The target is a hemerythrin-like domain-containing protein from Magnetospirillum.

Target sequence: MDGLNVGVAALDEAHRDMFYLMGDLSEAVHAKSVRAALAMARDFVAKVEGHFDVEGEMMTRLGFPGAAVHQAKHAATRDKVIDLERALSDENLGLASSILGELESVYFRELLNEDMILANYSSAQAS

Starting nanobody, numbered sequentially along the chain: DVQLVESGGGLVQPGGSLRLSCAASESIAGINYMAWYRQGPGEQRELVAVIASDGRAFYADSVKGRFTISRDNAKNMVYLLMSNLRPEDTAVYYCNRPYGGPWGQGTQVTVSS

Modelled complex:
Amino acid sequence: MDGLNVGVAALDEAHRDMFYLMGDLSEAVHAKSVRAALAMARDFVAKVEGHFDVEGEMMTRLGFPGAAVHQAKHAATRDKVIDLERALSDENLGLASSILGELESVYFRELLNEDMILANYSSAQAS
Amino acid sequence: DVQLVESGGGLVQPGGSLRLSCAASESIAGINYMAWYRQGPGEQRELVAVIASDGRAFYADSVKGRFTISRDNAKNMVYLLMSNLRPEDTAVYYCNRPYGGPWGQGTQVTVSS
Repeated sequence: MDGLNVGVAALDEAHRDMFYLMGDLSEAVHAKSVRAALAMARDFVAKVEGHFDVEGEMMTRLGFPGAAVHQAKHAATRDKVIDLERALSDENLGLASSILGELESVYFRELLNEDMILANYSSAQAS
Repeated sequence: DVQLVESGGGLVQPGGSLRLSCAASESIAGINYMAWYRQGPGEQRELVAVIASDGRAFYADSVKGRFTISRDNAKNMVYLLMSNLRPEDTAVYYCNRPYGGPWGQGTQVTVSS
């Protein structure tokens, strides 16, 4: 099993998709391919929203006690993804690169950890 | 698929340091993210550190401030400098790209007094 997986297939699939898209975004911004980067950023917004919807439904179904904190982190991440799209729409590649770096940091440090906590709770409830 | 060979592991006392190396069989210059993972006894393989092609690095909370990942694209090498090692860092360490191909054999790191 890949070390980025949290053990819930739907979450792991979304995480993998978001990861590859972040890599493609980084390459497009570095190459100064603004139109390609903007298209990818819009796709990234959609994937992040879909992922958060799945987690939200899961947390509600399980009565997850950490739901409020988890949703607050979702809101902060959503704001950054929207800011990334806006920076690219404005052709501000410097700002876009900075925001993308922040999103990578959140992904590796925070998103995977928070989703592991949710995944572990889900497993305990399924006994 | 790129073959990866890990080396540099060994037995070290708590507080010690080691530098791990990962040699790739093909160019890694076109690979955006490279990573180090580890697997302790009876544990799942976990992400330790990630490095982007432009040098930005990201770390698991358990190793942040103690480990440093780096890459040398010209030499097709990825490194992990580990300092202030603790017994819980004992594991087989692996290099791969996230969601990448087959795992190498890894290199054993044992932290024991």

All structures and binding outcomes described here are computed predictions, not measurements.

The first round makes the replacement Pro98→Lys in CDR3, and the predicted interface is likely worse than that of the reference, which for now is the starting nanobody. Pro98 rests against Phe19 on a target helix, whereas the lysine variant cannot be placed on the target with confidence. A flexible, charged side chain is probably a poor substitute for a compact nonpolar ring at this spot. Proline stays.

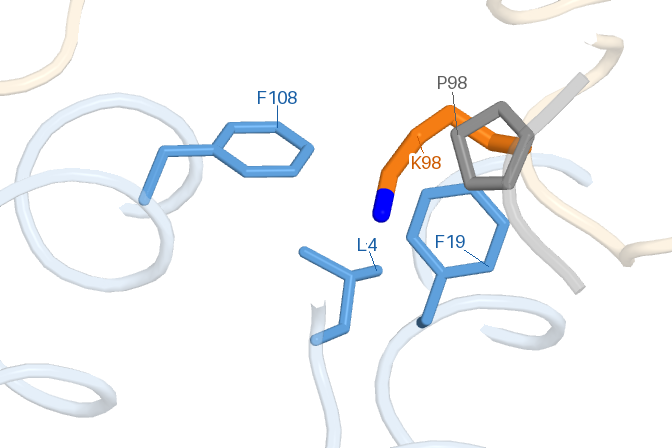
Pro98→Lys laid onto the reference pose near Leu4, Phe19 and Phe108, with the old side chain gray, the new one orange and the target's residues blue. The close-ups each come from a single predicted structure, whose polar contacts are dashed; the description keeps to bonds found in a majority of the models.

Round 2 combines Asn32→Arg + Arg56→Thr + Tyr99→Trp across the three CDRs. The predicted effect on binding is negative. In the reference, Asn32 only grazes the target's Gly23 and Glu27, Arg56 forms a salt bridge with its Glu104, and Tyr99 lies against its Asp2, Leu4, Arg16, Phe19 and Tyr20. The variant has no reliable pose. Threonine cannot make the salt bridge and tryptophan needs more room than tyrosine, but the loss cannot be assigned to any one of the three replacements. None is kept.

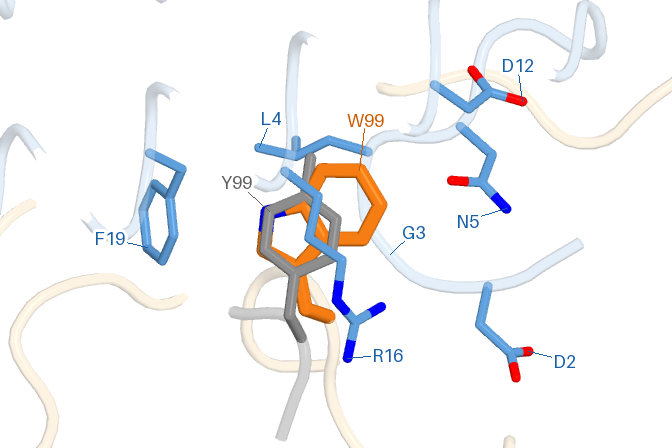
Tyr99→Trp, shown with target residues including Asp2, Leu4, Arg16 and Phe19.

In round 3, the CDR1 variant Tyr33→Trp is compared with the reference, and its predicted binding is judged about equivalent. Tyr33 packs against the target's Phe19 and Glu104 and hydrogen-bonds to the glutamate. Tryptophan keeps both packing partners and reaches the target's Phe108, but loses the hydrogen bond. The binder's framework residue Trp103 also comes to touch Gly3 of the target. Extra nonpolar contact seems roughly to offset the lost polar one, and tyrosine remains in the reference.

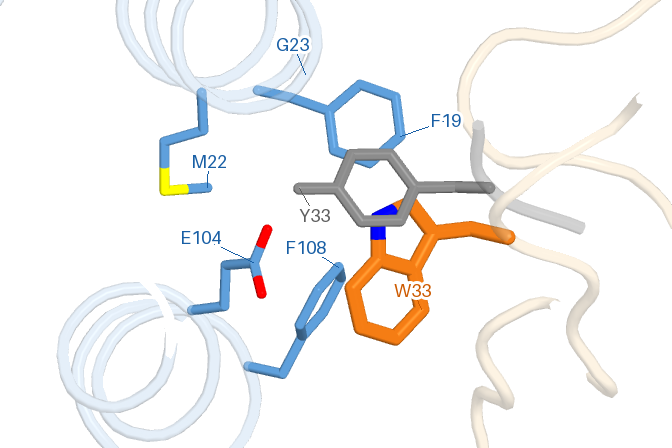
Tyr33→Trp among the target's Phe19, Met22, Gly23, Glu104 and Phe108.

Round 4 tries Phe58→Asn in CDR2, and the modelled interface is likely poorer than the reference's. The phenylalanine ring covers Glu104, Ser105 and Phe108 along a target helix. With asparagine, no convincing complex emerges. A small amide offers much less flat surface than a ring, which plausibly accounts for the decline. The replacement is discarded.

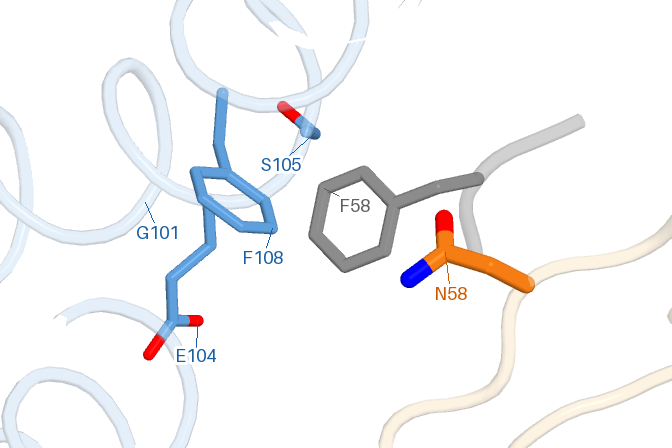
Phe58→Asn beside the target's Gly101, Glu104, Ser105 and Phe108.

Round 5 pairs Arg56→Leu + Phe58→Tyr, both in CDR2, and the expected effect on binding is unfavorable. Both original side chains meet the target's Glu104, one by charge and the other by packing. Leucine gives up the charge, while tyrosine preserves the ring and adds a hydroxyl. The variant's position on the target is uncertain, and the pair is dropped. Because the salt bridge goes at the same time, this says little about tyrosine itself at position 58.

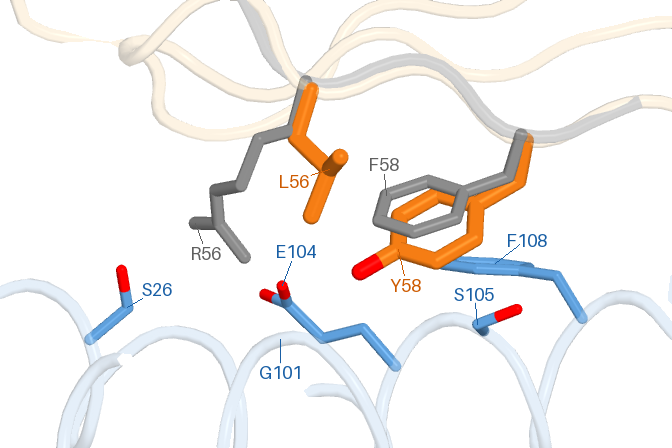
Arg56→Leu + Phe58→Tyr superimposed on the reference pose, near the target's Ser26, Glu104, Ser105 and Phe108.

For round 6, Asn32→Asp + Tyr33→Arg + Pro98→Glu is set against the reference. Its predicted binding is judged worse. The binder's Tyr33 and Pro98 both lean on the target's Phe19, so the variant puts two charges where uncharged rings met an aromatic side chain. The new aspartate, meanwhile, takes a position close to the target's Glu27, where like charges could repel. Any of these could contribute, and there is no dependable pose to tell them apart. The reference is unchanged.

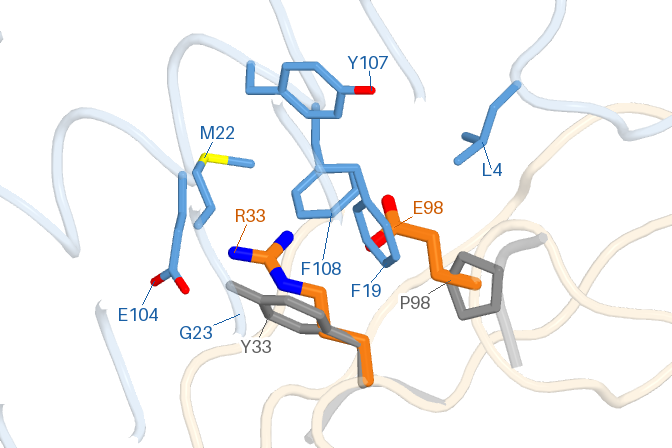
Tyr33→Arg and Pro98→Glu laid onto the reference pose, with the target's Leu4, Phe19, Glu104 and Phe108.

Round 7 introduces Arg56→Tyr + Phe58→Asn, whose predicted interface is likely inferior to that of the reference. The variant gives up both the salt bridge to the target's Glu104 and the ring lying over its Glu104, Ser105 and Phe108, and it finds no well-defined pose. Asparagine at position 58 is already unfavorable alone, so the most that can be said is that tyrosine at 56 does not rescue it. Both are set aside.

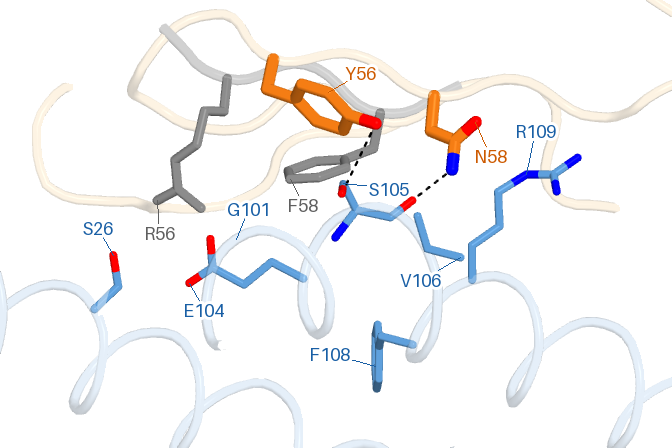
Arg56→Tyr + Phe58→Asn with target residues including Ser26, Glu104, Ser105 and Phe108.

Round 8 makes the single replacement Arg56→Asn. Its computed effect on binding is negative. Asparagine is polar, but it has neither the reach nor the positive charge with which arginine engages the target's Glu104, and the complex again becomes uncertain. This result isolates position 56 and agrees with the combinations that put threonine, leucine or tyrosine there. The salt bridge appears to be an anchor, and arginine stays.

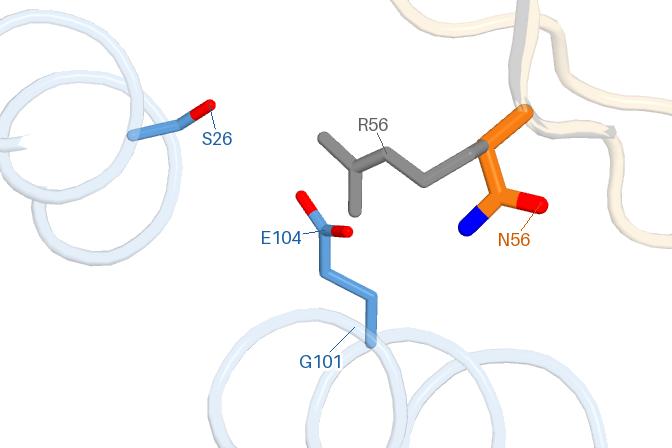
Arg56→Asn overlaid on the reference pose, near the target's Ser26, Gly101 and Glu104.

In round 9, the CDR3 variant Pro98→Ile + Tyr99→Ala is weighed against the reference, and its predicted binding is judged better. The pose shifts. Where proline touched only the target's Phe19, Ile98 packs against Leu4, Phe19 and Phe108 and makes a backbone-to-backbone hydrogen bond with Gly3. Ala99 retains only Phe19 from the broad footprint of the tyrosine, and the binder's Trp103 gains contact with the target's Met1 and Gly3.

Unlike proline, isoleucine has a backbone NH available for hydrogen bonding, and its branched side chain suits a cluster of nonpolar residues. The smaller neighbor may give the loop room to settle there, although the two effects are not separated. This variant becomes the reference.

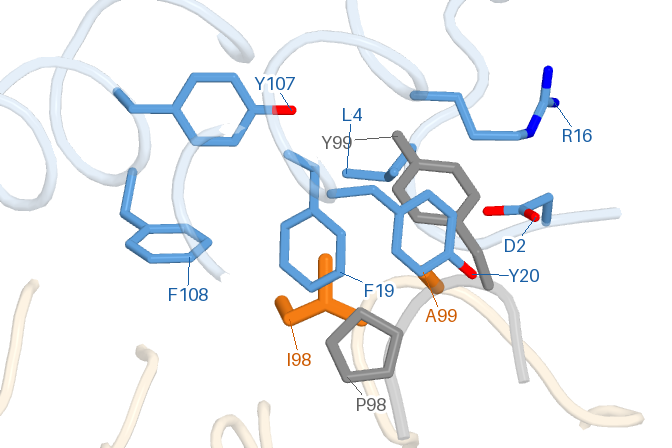
Pro98→Ile + Tyr99→Ala with target residues including Leu4, Arg16, Phe19, Tyr20 and Phe108.

Round 10 brings Ala52→Ser + Asp54→Asn + Phe58→His into CDR2, and the modelled interface is likely better than that of the reference. Positions 52 and 54 previously made no consistent contact. Now Ser52 brushes the target's Glu104 and Asn54 rests on its His30. His58 keeps the phenylalanine's packing against Glu104, Ser105 and Phe108 and adds a hydrogen bond to Glu104. Elsewhere, the binder's Tyr33 reaches the target's Met22 and its Arg56 reaches Gly101, while its Gln44 loses a hydrogen bond to the target's Asn120.

Histidine offers a flat ring and a hydrogen-bond donor in one side chain, and removing the aspartate may ease the approach to an acidic surface. The credit belongs to the three together, and all are carried forward.

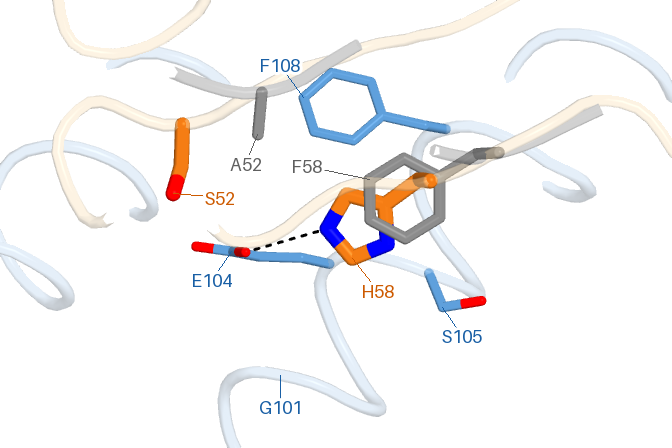
Ala52→Ser and Phe58→His beside the target's Gly101, Glu104, Ser105 and Phe108.

Round 11 tests His58→Met + Tyr59→Gly + Gly100→Ala. The predicted effect on binding is strongly negative. Methionine has neither the ring nor the donor that His58 presents to the target's Glu104. Tyr59 in CDR2 and Gly100 in CDR3 make only glancing contact, with the target's Arg109 and Asp2 respectively, but adding or removing a glycine can alter the shapes a backbone adopts. With no trustworthy pose, these explanations remain open, and the set is rejected.

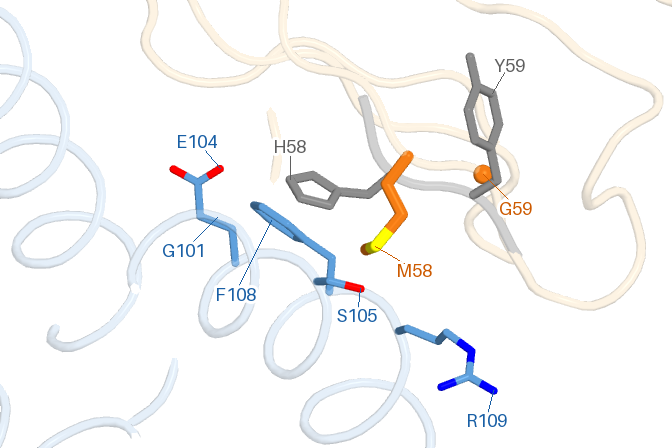
His58→Met and Tyr59→Gly laid onto the reference pose, near the target's Glu104, Ser105, Phe108 and Arg109.

In round 12, Asn54→Gly + Arg97→Tyr is compared with the reference, and its predicted binding is judged far worse. Glycine loses the contact of Asn54 with the target's His30. In CDR3, Arg97 only skims the target's Phe19, and the tyrosine in its place makes no lasting contact. These small losses do not explain so large a decline, which may instead involve loop conformation. Neither replacement is retained.

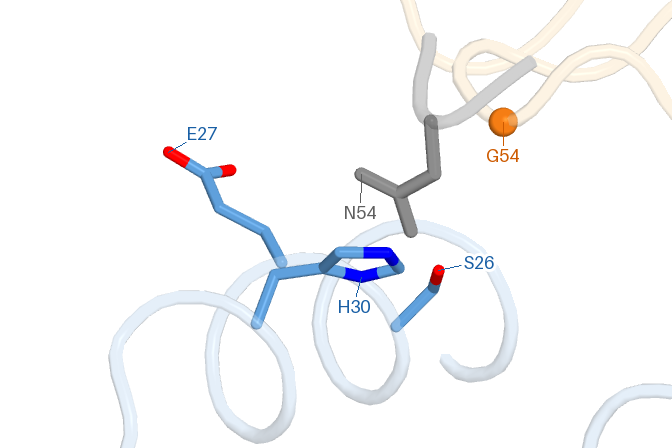
Asn54→Gly near the target's Ser26, Glu27 and His30.

Round 13 makes Ile98→Phe, and the computed interface is likely much worse than the reference's. Ile98 sits among the target's Leu4, Phe19 and Phe108, with its backbone bonded to Gly3. The phenylalanine variant has no credible pose. Since both side chains are hydrophobic, shape is the probable cause: a wide, rigid ring may not fit where the branched chain does. Isoleucine is kept.

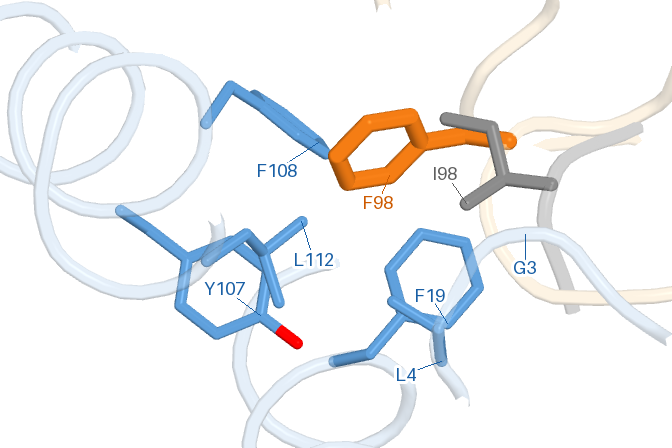
Ile98→Phe superimposed on the reference pose, among target residues including Gly3, Leu4, Phe19 and Phe108.

Round 14 makes Asn32→Tyr in CDR1. The predicted effect on binding is strongly positive. Asn32 packs only against the target's Gly23, whereas tyrosine extends over Tyr20, Gly23, Asp24 and Glu27 and hydrogen-bonds to Asp24. A glycine in a helix leaves an open patch on which a ring can lie, and here the hydroxyl also finds an acidic partner, which probably explains the good fit.

Other contacts adjust as well. The binder's Tyr59 and Gly100 gain backbone hydrogen bonds to the target's Arg109 and Asp2, respectively, and Ile98 now packs against the target's Gly3. The binder's Tyr37 loses its packing and hydrogen bond with Gly3, and His58 no longer touches the target's Phe108. The variant becomes the reference.

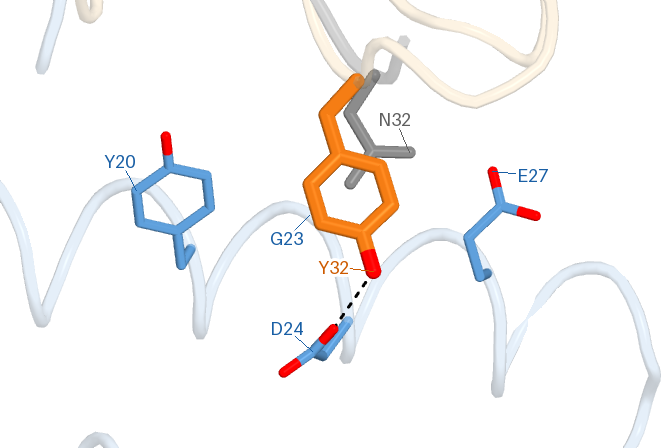
Asn32→Tyr with the target's Tyr20, Gly23, Asp24 and Glu27.

In round 15, the Ala99→Ser variant is assessed against the reference, and its predicted binding is judged much worse. By this stage the alanine nestles against the target's Leu4, Phe19 and Tyr20. Serine adds only a hydroxyl, yet the variant cannot be positioned reliably. A likely reading is that the hydroxyl would lose its contact with water in this nonpolar recess without finding another partner. Alanine stays.

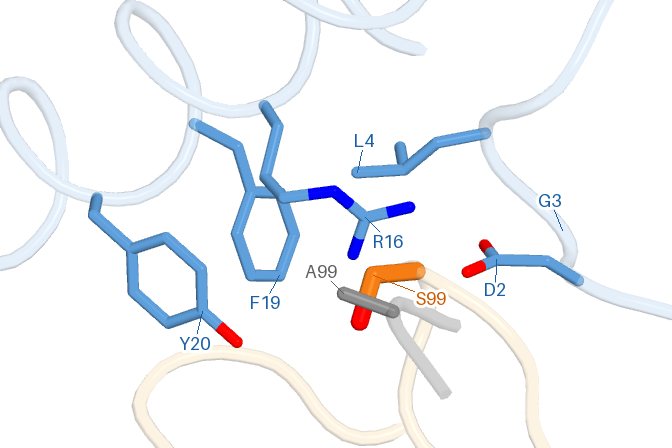
Ala99→Ser overlaid on the reference pose, near target residues including Leu4, Phe19 and Tyr20.

Round 16 restores the starting residue with Ala99→Tyr, and the predicted interface is likely far poorer than that of the reference. The pose shifts, and Tyr99 lies against the target's His15 and Arg16 instead of Leu4, Phe19 and Tyr20. The binder's Tyr32 loses its packing against the target's Tyr20 and Asp24, along with the hydrogen bond to Asp24. New contacts form from the binder's Tyr32, Leu47 and His58 to the target's Ser26, Leu112 and Phe108, respectively, but evidently do not compensate. The ring that the starting pose accommodated seems too large for the present one, and it is not adopted.

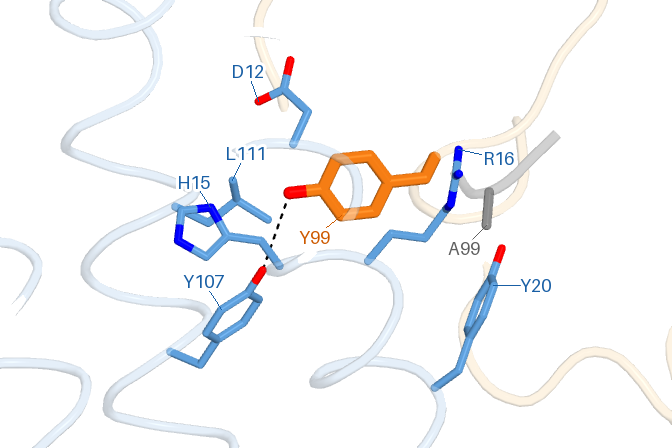
Ala99→Tyr with the reference binder laid onto the new pose, near target residues including His15, Arg16 and Tyr20.

Round 17 combines Tyr32→Lys + His58→Lys + Ala99→Ser. The expected effect on binding is strongly unfavorable. The lysines remove two rings, one hydrogen-bonded to the target's Asp24 and the other to its Glu104. Although a positive charge might complement either acid, no stable pose is obtained. Serine at 99 causes a large decline by itself, so the lysines cannot be judged separately. The reference stands.

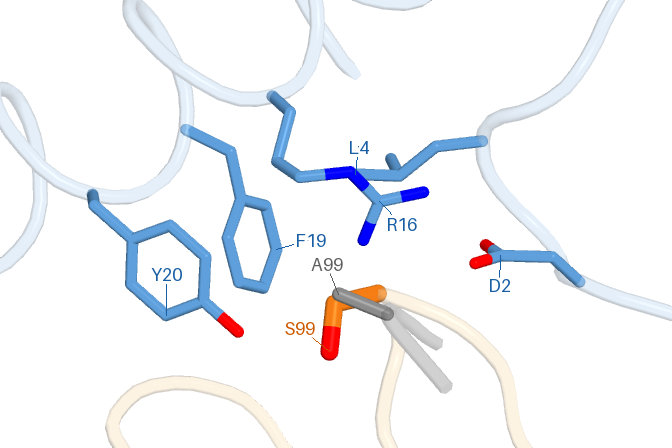
Ala99→Ser from the lysine-containing variant, laid onto the reference pose near the target's Leu4, Phe19 and Tyr20.

In round 18, Asn54→Asp + His58→Phe + Ala99→Ser is compared with the reference, and its predicted binding is judged far worse. In the reference, Asn54 hydrogen-bonds to both the side chain and the backbone of the target's Ser26 and packs against His30, while His58 hydrogen-bonds to its Glu104. Returning to the starting residues removes a side-chain donor at each position. The variant lacks a reliable pose, but it also carries Ser99, which obscures any cost of the two reversions. It is not kept.

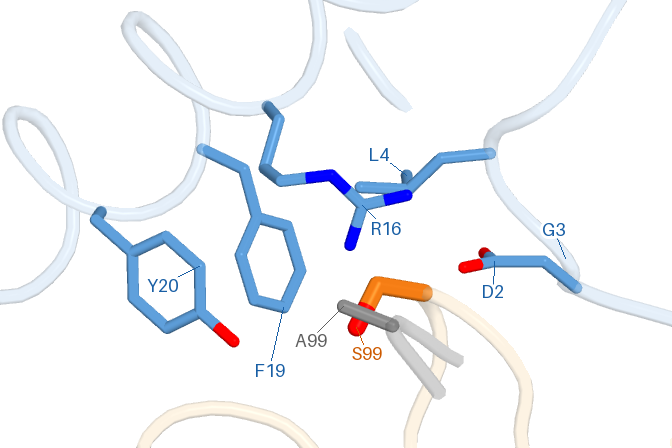
Ala99→Ser from the variant with two reversions, laid onto the reference pose near target residues including Leu4, Phe19 and Tyr20.

The best design overall is the reference established in round 14, which carries Asn32→Tyr + Ala52→Ser + Asp54→Asn + Phe58→His + Pro98→Ile + Tyr99→Ala. Its interface is modelled with confidence, and its predicted binding is far better than that of the starting nanobody.

Final sequence: DVQLVESGGGLVQPGGSLRLSCAASESIAGIYYMAWYRQGPGEQRELVAVISSNGRAHYADSVKGRFTISRDNAKNMVYLLMSNLRPEDTAVYYCNRIAGGPWGQGTQVTVSS

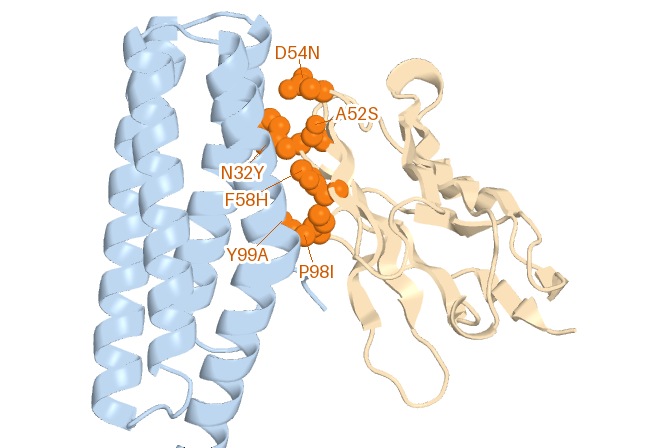
The whole final complex, with the target pale blue, the binder pale orange and the side chains that differ from the start as orange spheres.

The predictions favor a binder that fits the nonpolar patch of the target's Leu4, Phe19, Tyr20 and Phe108 closely. In CDR3, that means a branched aliphatic side chain at position 98 and a small nonpolar one at 99, with the loop's backbone bonded to the target's Asp2 and Gly3. The binder's Leu47 and Val50 add further cover for Phe108. In CDR1, tyrosine at 32 lies over the target's Gly23 and bonds to Asp24, while position 33 suits an aromatic ring reaching Phe19 and Phe108, with tyrosine and tryptophan about equal in the starting design.

Around this patch, the favored partners are hydrogen-bond donors and complementary charges. The target's Glu104 takes a salt bridge from Arg56 and hydrogen bonds from Tyr33 and His58. The binder's Ser53 and Asn54 bond to the target's Glu27 and Ser26, respectively, and its Asp61 pairs with Arg109. The support for His58 and Asn54 comes only from combined replacements.

The predictions disfavor giving up the arginine at 56, exchanging the ring at 58 for a small amide, and placing lysine or phenylalanine at 98. Once CDR3 is seated against the nonpolar patch, they also disfavor a hydroxyl or a bulky ring at 99.